The target is a stress-response A/B barrel domain-containing protein: MLHHIVLFTWNDKVPAGHPAIAANELRQYAATLDGLVSYHCGPNAGHTPTAADFAVSAVFEDVAAWHAYDTADEHNRIRAEIFGPYVATRSVIQFDS

The starting antibody Fv, numbered sequentially along its heavy (H:) and light (L:) chains, with unprefixed residues belonging to the target: VH: QVQLVQSGAEVKKPGASVKVSCKASGYTFSSYYINWVRQAPGQGLEWMGWIVPSTGMTDYAQKVQGRVTMTADTSTSTAYMDLRSLRSDDTAVYYCARPGIYGWFFEMDVWGQGTTVTVSS VL: DIVMTQTPLSLSVTPGQPASISCKSSQSLLHGGYDNQLYWYLQKPGQPPQLLIYELSNRASGVPDRFSGSGSGTDFTLKISRVEAEDVGIYYCMQTKNGEATFGQGTKVEIK

Predicted starting complex, target first:
């Protein structure tokens, strides 16, 4: 199984309430996918000091399932409309289990 | 094949306006935002702004704020950059560019061929 | 505005030798614990720019592994381990902190 974890920080242009919109967009998209074992995303819960503002934690059956998720037009739309204008930084890690 | 094809060279007088077009093909135009970058003769690159074609949302560089309007027509897969109140220092090659398949921000992976705009009296 | 300063502005290299280009920002690019808001572009003679390095150190598709990006804070470096004839052109760094982009002034790389 392929684990895919992404951490984001927002820039100064992000509107109030935007993290909830972003999470909803991603969850709705994830619900349409084959080869997805689990998908979780959301804003920093605020329990510890941390630099990250938003995270995606996903598990795919294999790299092909992740590649299909990552390159789909709907994912590209979410990237362009929901994330791109408002993300300051992005960090990604993938690992196998 | 992913392509961005720009309109032809323009010669303008100071005080005029120019509208450069950038026609996209080979991908879903509305899924990628477009950056505009210019390059004056013998000079470096200067970012001018971006547009999200599906929403019309834009952000402009401070140097051109108030003089530039970026638009997109999703029915023709074409982005436009309109620069008003032209000055001689607006003489440049104007490029449109879009992100690669990951689509993050200013990952300007696919570029148009450039449009030369000359502003002279 | 964040100013990006490249050094050197011009570099003449014997083929097969290494090259190093420095890019310095007027402000730290650190944001939320990350400073990966840096990009490198190559403009070959008579061509539009092409992406080399995205998000500090990641090579764009088709970019040979002789290119590497590194740095942190205000100081960033592009290294070419062995310069080839096809590497001739002008190299630009670009920062994207706060959702706006600024390029360095460029470094011309030539073969001698």
């Amino acid at each position: 199984m392929l684990h895919h974890i992404v951490l984001f920080t927002w820039n100064d242009k992000v509107p109030a309430g935007h993290p909830a919109i972003a999470a909803n967009e991603l969850r709705q998209y994830a619900a349409t996918l084959d080869g997805l074992v689990s998908y979780h995303c959301g804003p920093n819960a605020g329990h510890t000091p941390t630099a990250a503002d938003f995270a995606v934690s996903a598990v795919f059956e294999d790299v092909a399932a992740w590649h299909a998720y990552d390159t789909a037009d709907e994912h590209n739309r979410i990237r362009a409309e929901i994330f791109g204008p408002y993300v300051a930084t992005r960090s990604v890690i993938q690992f196998d289990s | 094949q992913v392509q961005l094809v720009q309109s032809g060279a323009e010669v303008k007088k100071p005080g005029a306006s120019v509208k450069v077009s950038c026609k996209a093909s080979g991908y879903t135009f509305s899924s990628y935002y477009i950056n505009w970058v210019r390059q004056a003769p013998g000079q470096g690159l200067e970012w001018m702004g971006w547009i999200v074609p599906s929403t019309g949302m834009t952000d402009y560089a401070q140097k051109v704020q108030g003089r530039v309007t970026m638009t997109a027509d999703t029915s023709t897969s074409t982005a436009y950059m309109d620069l008003r109140s032209l000055r001689s220092d607006d003489t440049a090659v104007y490029y449109c560019a879009r992100p690669g398949i990951y689509g993050w921000f200013f990952e300007m992976d696919v570029w148009g061929q450039g449009t030369t705009v000359t502003v002279s009296s | 505005d964040i100013v990006m300063t490249q050094t050197p502005l011009s570099l003449s290299v014997t083929p097969g030798q290494p090259a190093s280009i420095s890019c310095k920002s007027s402000q730290s690019l650190l944001h939320g614990g990350y400073d990966n808001q840096l990009y490198w572009y190559l403009q070959k003679p008579g061509q539009p720019p092409q992406l080399l390095i995205y998000e500090l150190s990641n090579r764009a598709s088709g970019v040979p592994d002789r290119f590497s990006g590194s740095g942190s804070g205000t100081d960033f470096t592009l290294k070419i381990s062995r310069v080839e004839a096809e590497d001739v052109g002008i190299y630009y760094c670009m920062q994207t902190k706060n959702g706006e982009a600024t390029f360095g002034q460029g470094t011309k790389v030539e073969i001698k």

Every structure and effect described here comes from a computed prediction of the interface, not from measurement.

## Design 1: L:Tyr34→Val

In CDR-L1, L:Tyr34 lies against the target's Thr9, Thr89 and Ser91. The model suggests that valine here leaves affinity higher than in the starting antibody, so this design becomes the reference, the best so far and the base for further substitutions.

Valine keeps only the Thr89 contact, while H:Val52 gains one with Ala80. A compact, branched side chain may sit more comfortably on these strands than a ring.

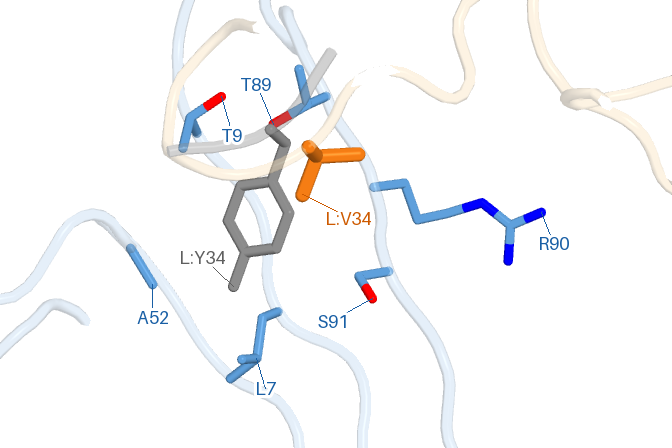
L:Tyr34→Val, with the old side chain in gray, the new one in orange, and target residues including Thr9, Thr89 and Ser91 in blue. Throughout, dashed lines are the polar contacts of just the one model drawn; the description keeps to bonds found in a majority of the models.

## Design 2: L:His31→Asn

L:His31, in the same loop, rests on Ala88 and Thr89. All told, the asparagine variant is predicted to bind far more weakly than the reference.

No reliable binding geometry emerges, so new contacts cannot be read. Asparagine possibly lacks the flat surface that histidine offers this strand.

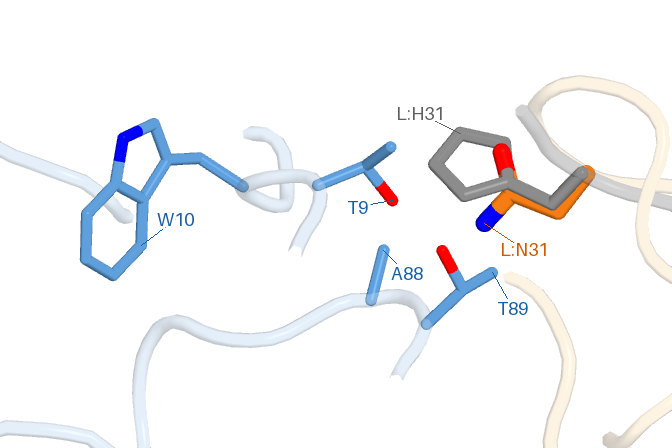
L:His31→Asn beside target residues Thr9, Trp10, Ala88 and Thr89.

## Design 3: H:Ser30→Glu/L:Gly32→Val

H:Ser30 grazes Glu81, and L:Gly32 brushes Thr9 and Ala51. With both replaced, the binder is expected to underperform the reference by a wide margin.

The complex cannot be modelled with confidence. Glutamate could repel Glu81, or valine could crowd a spot suited to glycine, but the two effects cannot be separated.

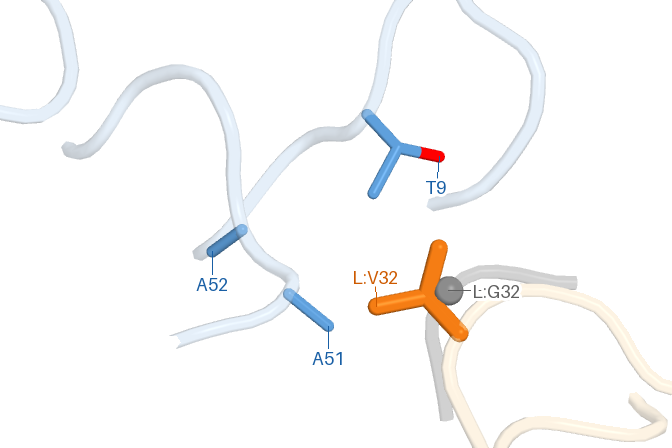
L:Gly32→Val near target residues Thr9, Ala51 and Ala52.

## Design 4: H:Met57→Trp

H:Met57 in CDR-H2 leans on the target loop at Pro85 and Tyr86. When tryptophan takes its place, predicted binding weakens sharply.

The antibody's placement becomes uncertain. A rigid indole may be unable to follow a surface that flexible methionine can adapt to.

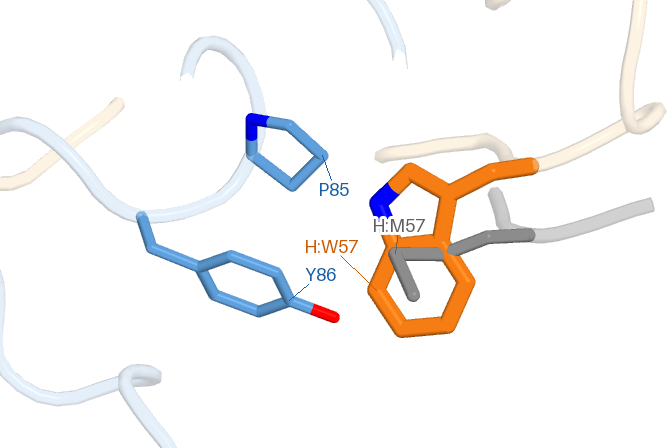
H:Met57→Trp with target residues Pro85 and Tyr86.

## Design 5: H:Glu107→Tyr

H:Glu107 in CDR-H3 has no lasting contact with the target. If it becomes tyrosine, the reference is expected to remain the better binder.

Tyrosine finds no steady partner either, but the antibody shifts. H:Tyr32, H:Tyr33 and H:Met57 gain contacts with Ala80, Pro85 and Pro15, respectively. Meanwhile, H:Thr28 and H:Ser31 lose their hydrogen bonds to Asp73, and H:Ser31 leaves Asn76. The glutamate may therefore matter indirectly, by supporting the shape of its loop.

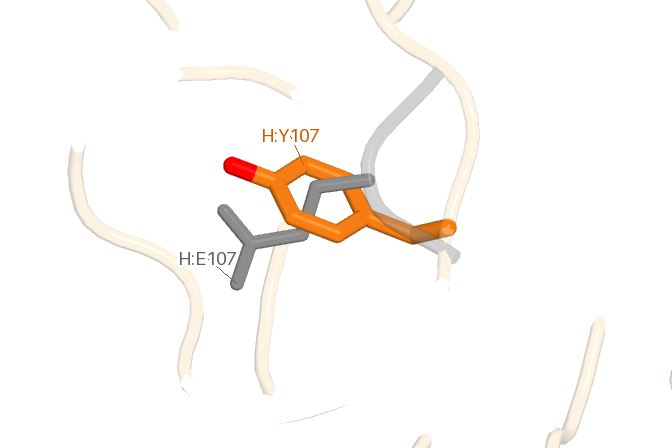
H:Glu107→Tyr, with the old binder laid onto the new pose and no target residue close enough to draw.

## Design 6: L:Gly99→Tyr

L:Gly99 in CDR-L3 just reaches Lys13. Evaluated with tyrosine here, the antibody is predicted to bind much more weakly than the reference.

There is no dependable complex to inspect. The loop may need glycine's backbone freedom, or simply lack room for a ring.

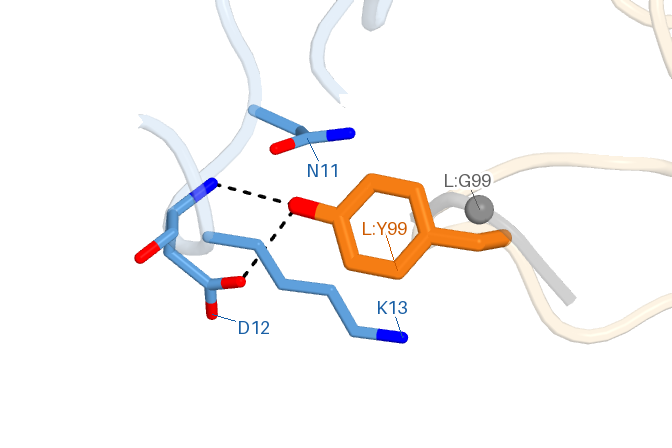
L:Gly99→Tyr near target residues Asn11, Asp12 and Lys13.

## Design 7: H:Thr55→Pro

H:Thr55 in CDR-H2 sits against Glu81. The model suggests that proline leaves affinity far lower than before.

The prediction settles on no convincing arrangement. Proline restricts the backbone and removes its amide hydrogen, which could distort the turn facing Glu81.

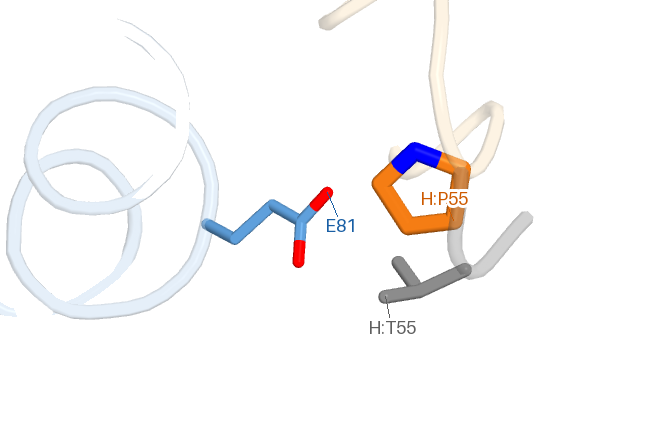
H:Thr55→Pro beside the target's Glu81.

## Design 8: H:Tyr33→Trp

H:Tyr33 in CDR-H1 touches Ala80 on a target helix. All told, the tryptophan variant binds more strongly in the prediction and becomes the reference.

The indole lies on Gly84 and Pro85 instead, while H:Phe105 loses contact with Val87. Glycine leaves the end of the helix exposed, which may suit a flat ring, though this does not show that the position requires bulk.

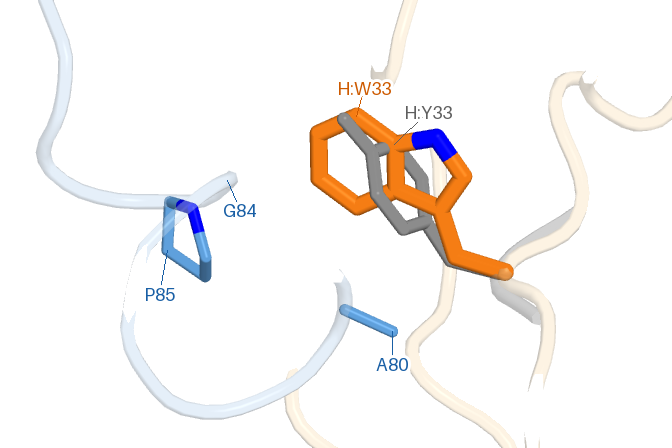
H:Tyr33→Trp with target residues Ala80, Gly84 and Pro85.

## Design 9: H:Tyr32→Ala/L:Asn98→Ser

H:Tyr32 lies against Asn76 and hydrogen-bonds to it, while L:Asn98 skims Asn11 and Lys13. Assessed with both substitutions, the binder underperforms the reference in computed affinity.

Alanine only grazes Ala80, and serine only grazes Lys13. The hydrogen bond from H:Ser31 to the Asp73 backbone and the salt bridge from L:Glu100 to Lys13 also disappear. These polar losses may add up, but neither substitution can be blamed alone.

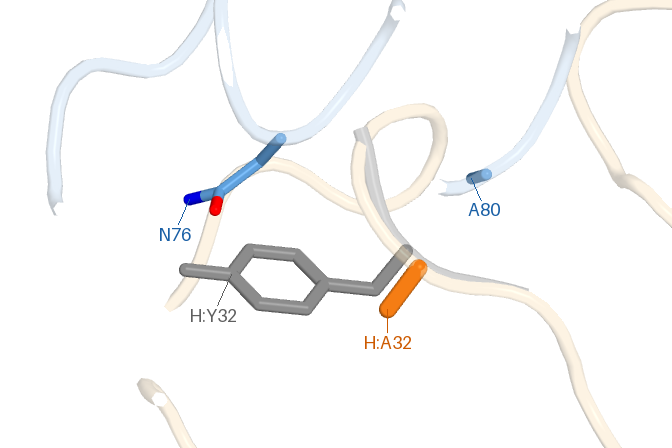
H:Tyr32→Ala beside target residues Asn76 and Ala80.

## Design 10: L:Gln37→Asn

In the reference, L:Gln37 of CDR-L1 contacts Thr89. When it is shortened to asparagine, modelled binding persists essentially unchanged, and the reference keeps glutamine.

Asparagine hydrogen-bonds to the Ala88 backbone instead, and H:Ile101 loses touch with Thr71. Either amide seems acceptable beside this strand.

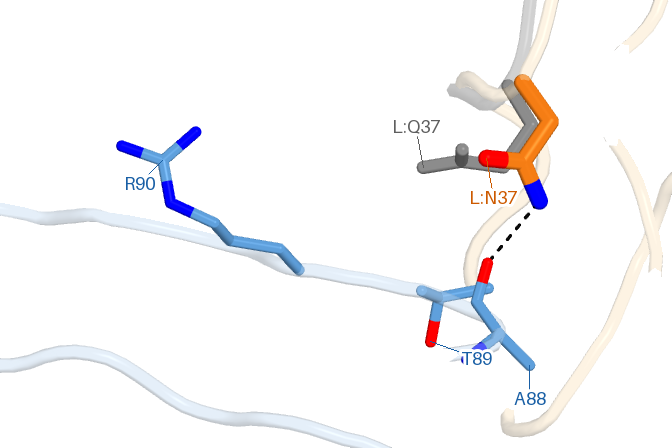
L:Gln37→Asn along target residues Ala88, Thr89 and Arg90.

## Design 11: H:Phe105→Trp

H:Phe105 in CDR-H3 covers Gly84. If tryptophan goes in, the reference is predicted to be roughly matched as a binder, so phenylalanine stays.

The larger ring reaches Phe83 and Val87 as well as Gly84. There appears to be room for it, but touching more residues need not improve a design.

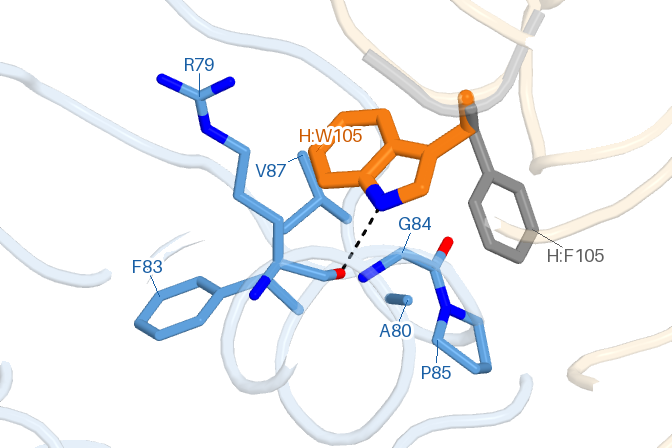
H:Phe105→Trp among target residues including Phe83, Gly84 and Val87.

## Design 12: H:Tyr32→Ser

H:Tyr32, with its packing and hydrogen bond at Asn76, now changes alone. The serine variant is computed to bind about as strongly as the reference and is not carried forward.

Serine makes only a glancing contact with Ala80. H:Ser31 again loses its bond to Asp73, but the L:Asn98 backbone gains one to Lys13, perhaps compensating. The ring thus looks dispensable, and Design 9 may reflect alanine specifically, the light-chain substitution, or their combination.

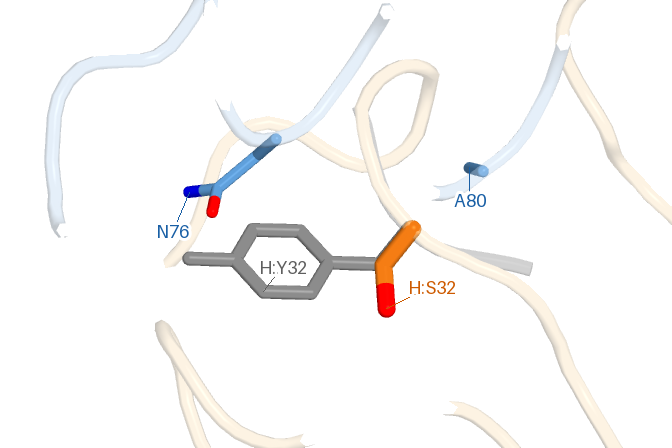
H:Tyr32→Ser beside target residues Asn76 and Ala80.

## Design 13: H:Thr28→Gly/H:Ser54→Lys

Both original hydroxyls hydrogen-bond to target acids: H:Thr28 to Asp73, which it also rests against, and H:Ser54 to Glu81. The model suggests that this pair of substitutions leaves affinity far below that of the reference.

Glycine makes no steady contact, lysine lies against Glu81 without a salt bridge, and H:Ile101 leaves Thr71. Losing both hydrogen bonds is a plausible cause, although each substitution's share is unknown. Opposite charges placed side by side do not necessarily pair.

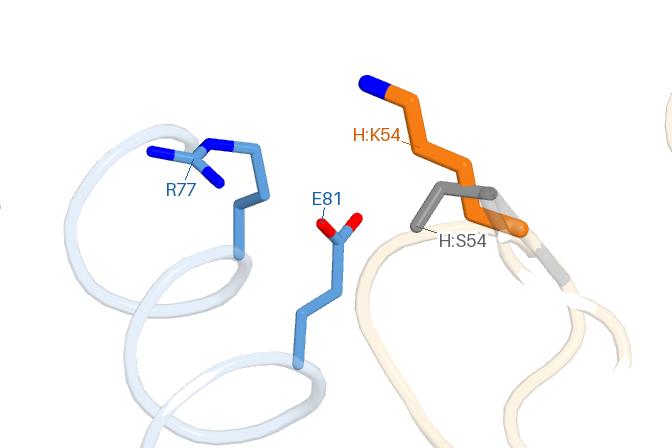
H:Ser54→Lys near target residues Arg77 and Glu81.

## Design 14: H:Thr28→Tyr/L:Val34→Gln

H:Thr28 holds Asp73 through packing and a hydrogen bond, and L:Val34 touches Thr89. All told, the double variant is expected to bind more weakly than the reference.

Both new residues keep the same neighbors, but the hydrogen bond from H:28 is gone. H:Phe105 regains Val87 and L:His31 bonds to the Trp10 backbone, apparently without making up the difference. The cost could lie in the lost bond, glutamine's greater flexibility, or both.

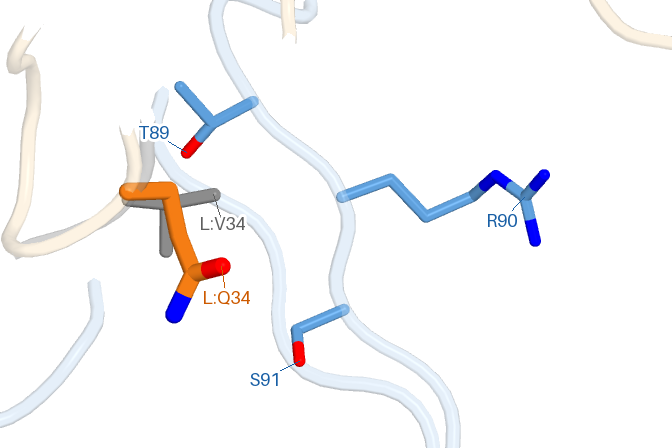
L:Val34→Gln with target residues Thr89, Arg90 and Ser91.

## Design 15: H:Ser30→Thr/H:Trp33→Asn

In the reference, H:Ser30 has no stable target contact, while H:Trp33 covers Gly84 and Pro85. Assessed with both substitutions, the binder is predicted to outperform the reference, and it takes over that role.

Threonine lightly touches Arg77 and Glu81, and asparagine just reaches Ala80. H:Phe105 gains contact with Ala80, while L:Glu100 loses its salt bridge to Lys13. These contacts do not readily explain the gain. A smaller residue at H:33 might let CDR-H3 settle against the helix, but neither substitution is tested alone.

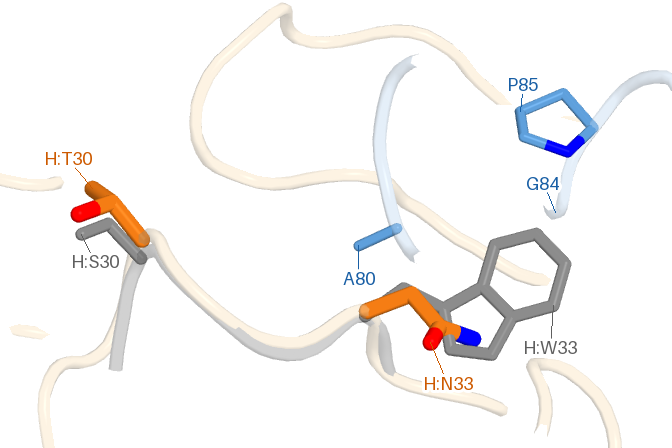
H:Ser30→Thr/H:Trp33→Asn with target residues Ala80, Gly84 and Pro85.

## Design 16: H:Thr28→Ile/H:Val52→Ile

H:Thr28 still hydrogen-bonds to Asp73, and H:Val52 in CDR-H2 nestles against Ala80 and Glu81. When both become isoleucine, binding is predicted to weaken relative to the new reference.

H:Ile28 touches Asp73 but has no hydroxyl to offer it, and H:Ile52 keeps Glu81 while trading Ala80 for Pro85. Either the missing bond or the extra bulk by the helix could be responsible.

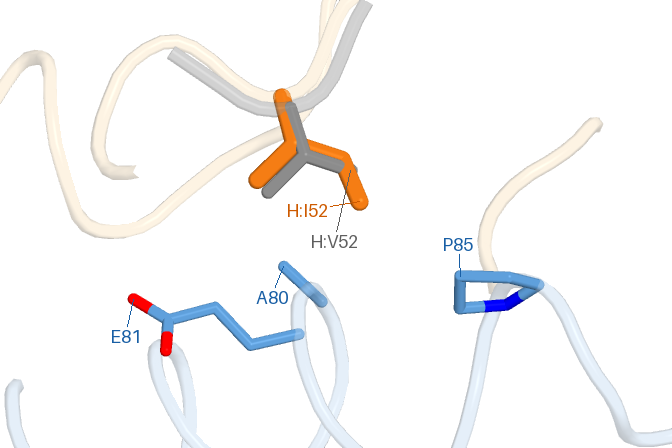
H:Val52→Ile beside target residues Ala80, Glu81 and Pro85.

## Design 17: L:Asn36→Trp

L:Asn36 in CDR-L1 hydrogen-bonds to the Arg90 backbone. If tryptophan replaces it, the reference is expected to stay the better binder.

The indole rests on Ala88 and the hydrogen bond is lost. This exposed stretch of backbone probably suits a small polar partner better than a large ring.

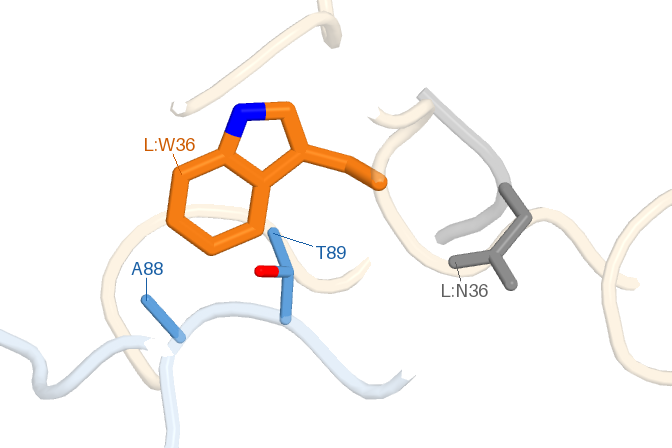
L:Asn36→Trp near target residues Ala88 and Thr89, with the old binder laid onto the new pose.

## What the predictions favor

Design 15 is the best overall: VH: QVQLVQSGAEVKKPGASVKVSCKASGYTFTSYNINWVRQAPGQGLEWMGWIVPSTGMTDYAQKVQGRVTMTADTSTSTAYMDLRSLRSDDTAVYYCARPGIYGWFFEMDVWGQGTTVTVSS VL: DIVMTQTPLSLSVTPGQPASISCKSSQSLLHGGVDNQLYWYLQKPGQPPQLLIYELSNRASGVPDRFSGSGSGTDFTLKISRVEAEDVGIYYCMQTKNGEATFGQGTKVEIK

It differs from the start by H:Ser30→Thr/H:Tyr33→Asn/L:Tyr34→Val. Its interface is modelled with confidence, and its predicted binding is far better than the starting antibody's.

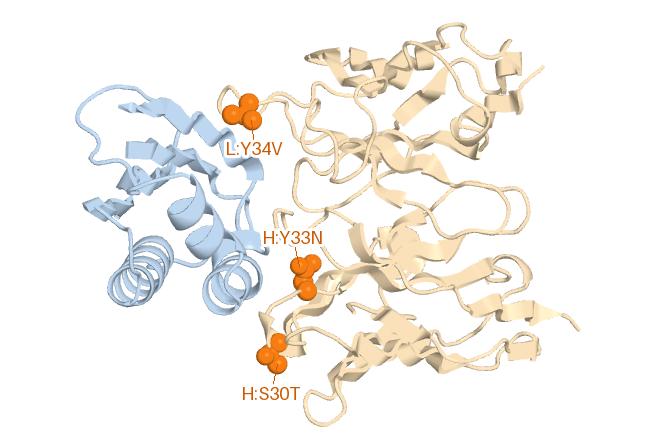
The whole final complex, with the target in pale blue, the binder in pale orange, and side chains that differ from the start as orange spheres.

The modelled interface centers on CDR-H3. H:Trp104 lies against Phe8, Arg79, Phe83 and Arg90, H:Tyr102 meets Trp66 and Asp70, and the backbone from H:Ile101 to H:Gly103 hydrogen-bonds to Arg79. These binder residues are never varied, nor are H:Asp59 and L:Glu55, which form salt bridges with Lys13 and Arg90, so their importance is inferred from structure alone.

Along the target's helical face, the predictions favor small hydroxyl side chains at H:28 and H:54, facing Asp73 and Glu81, although that evidence comes from paired substitutions. They also favor threonine at H:30 together with asparagine at H:33, threonine at H:55, and flexible methionine at H:57. Along the strands, they favor histidine at L:31, compact valine at L:34 and a hydrogen-bonding asparagine at L:36. Serine at H:32, tryptophan at H:105 and asparagine at L:37 appear tolerated.

The predictions argue against large rings at H:57, H:107, L:36 and L:99, against proline at H:55, and generally against giving up a hydrogen bond for packing alone.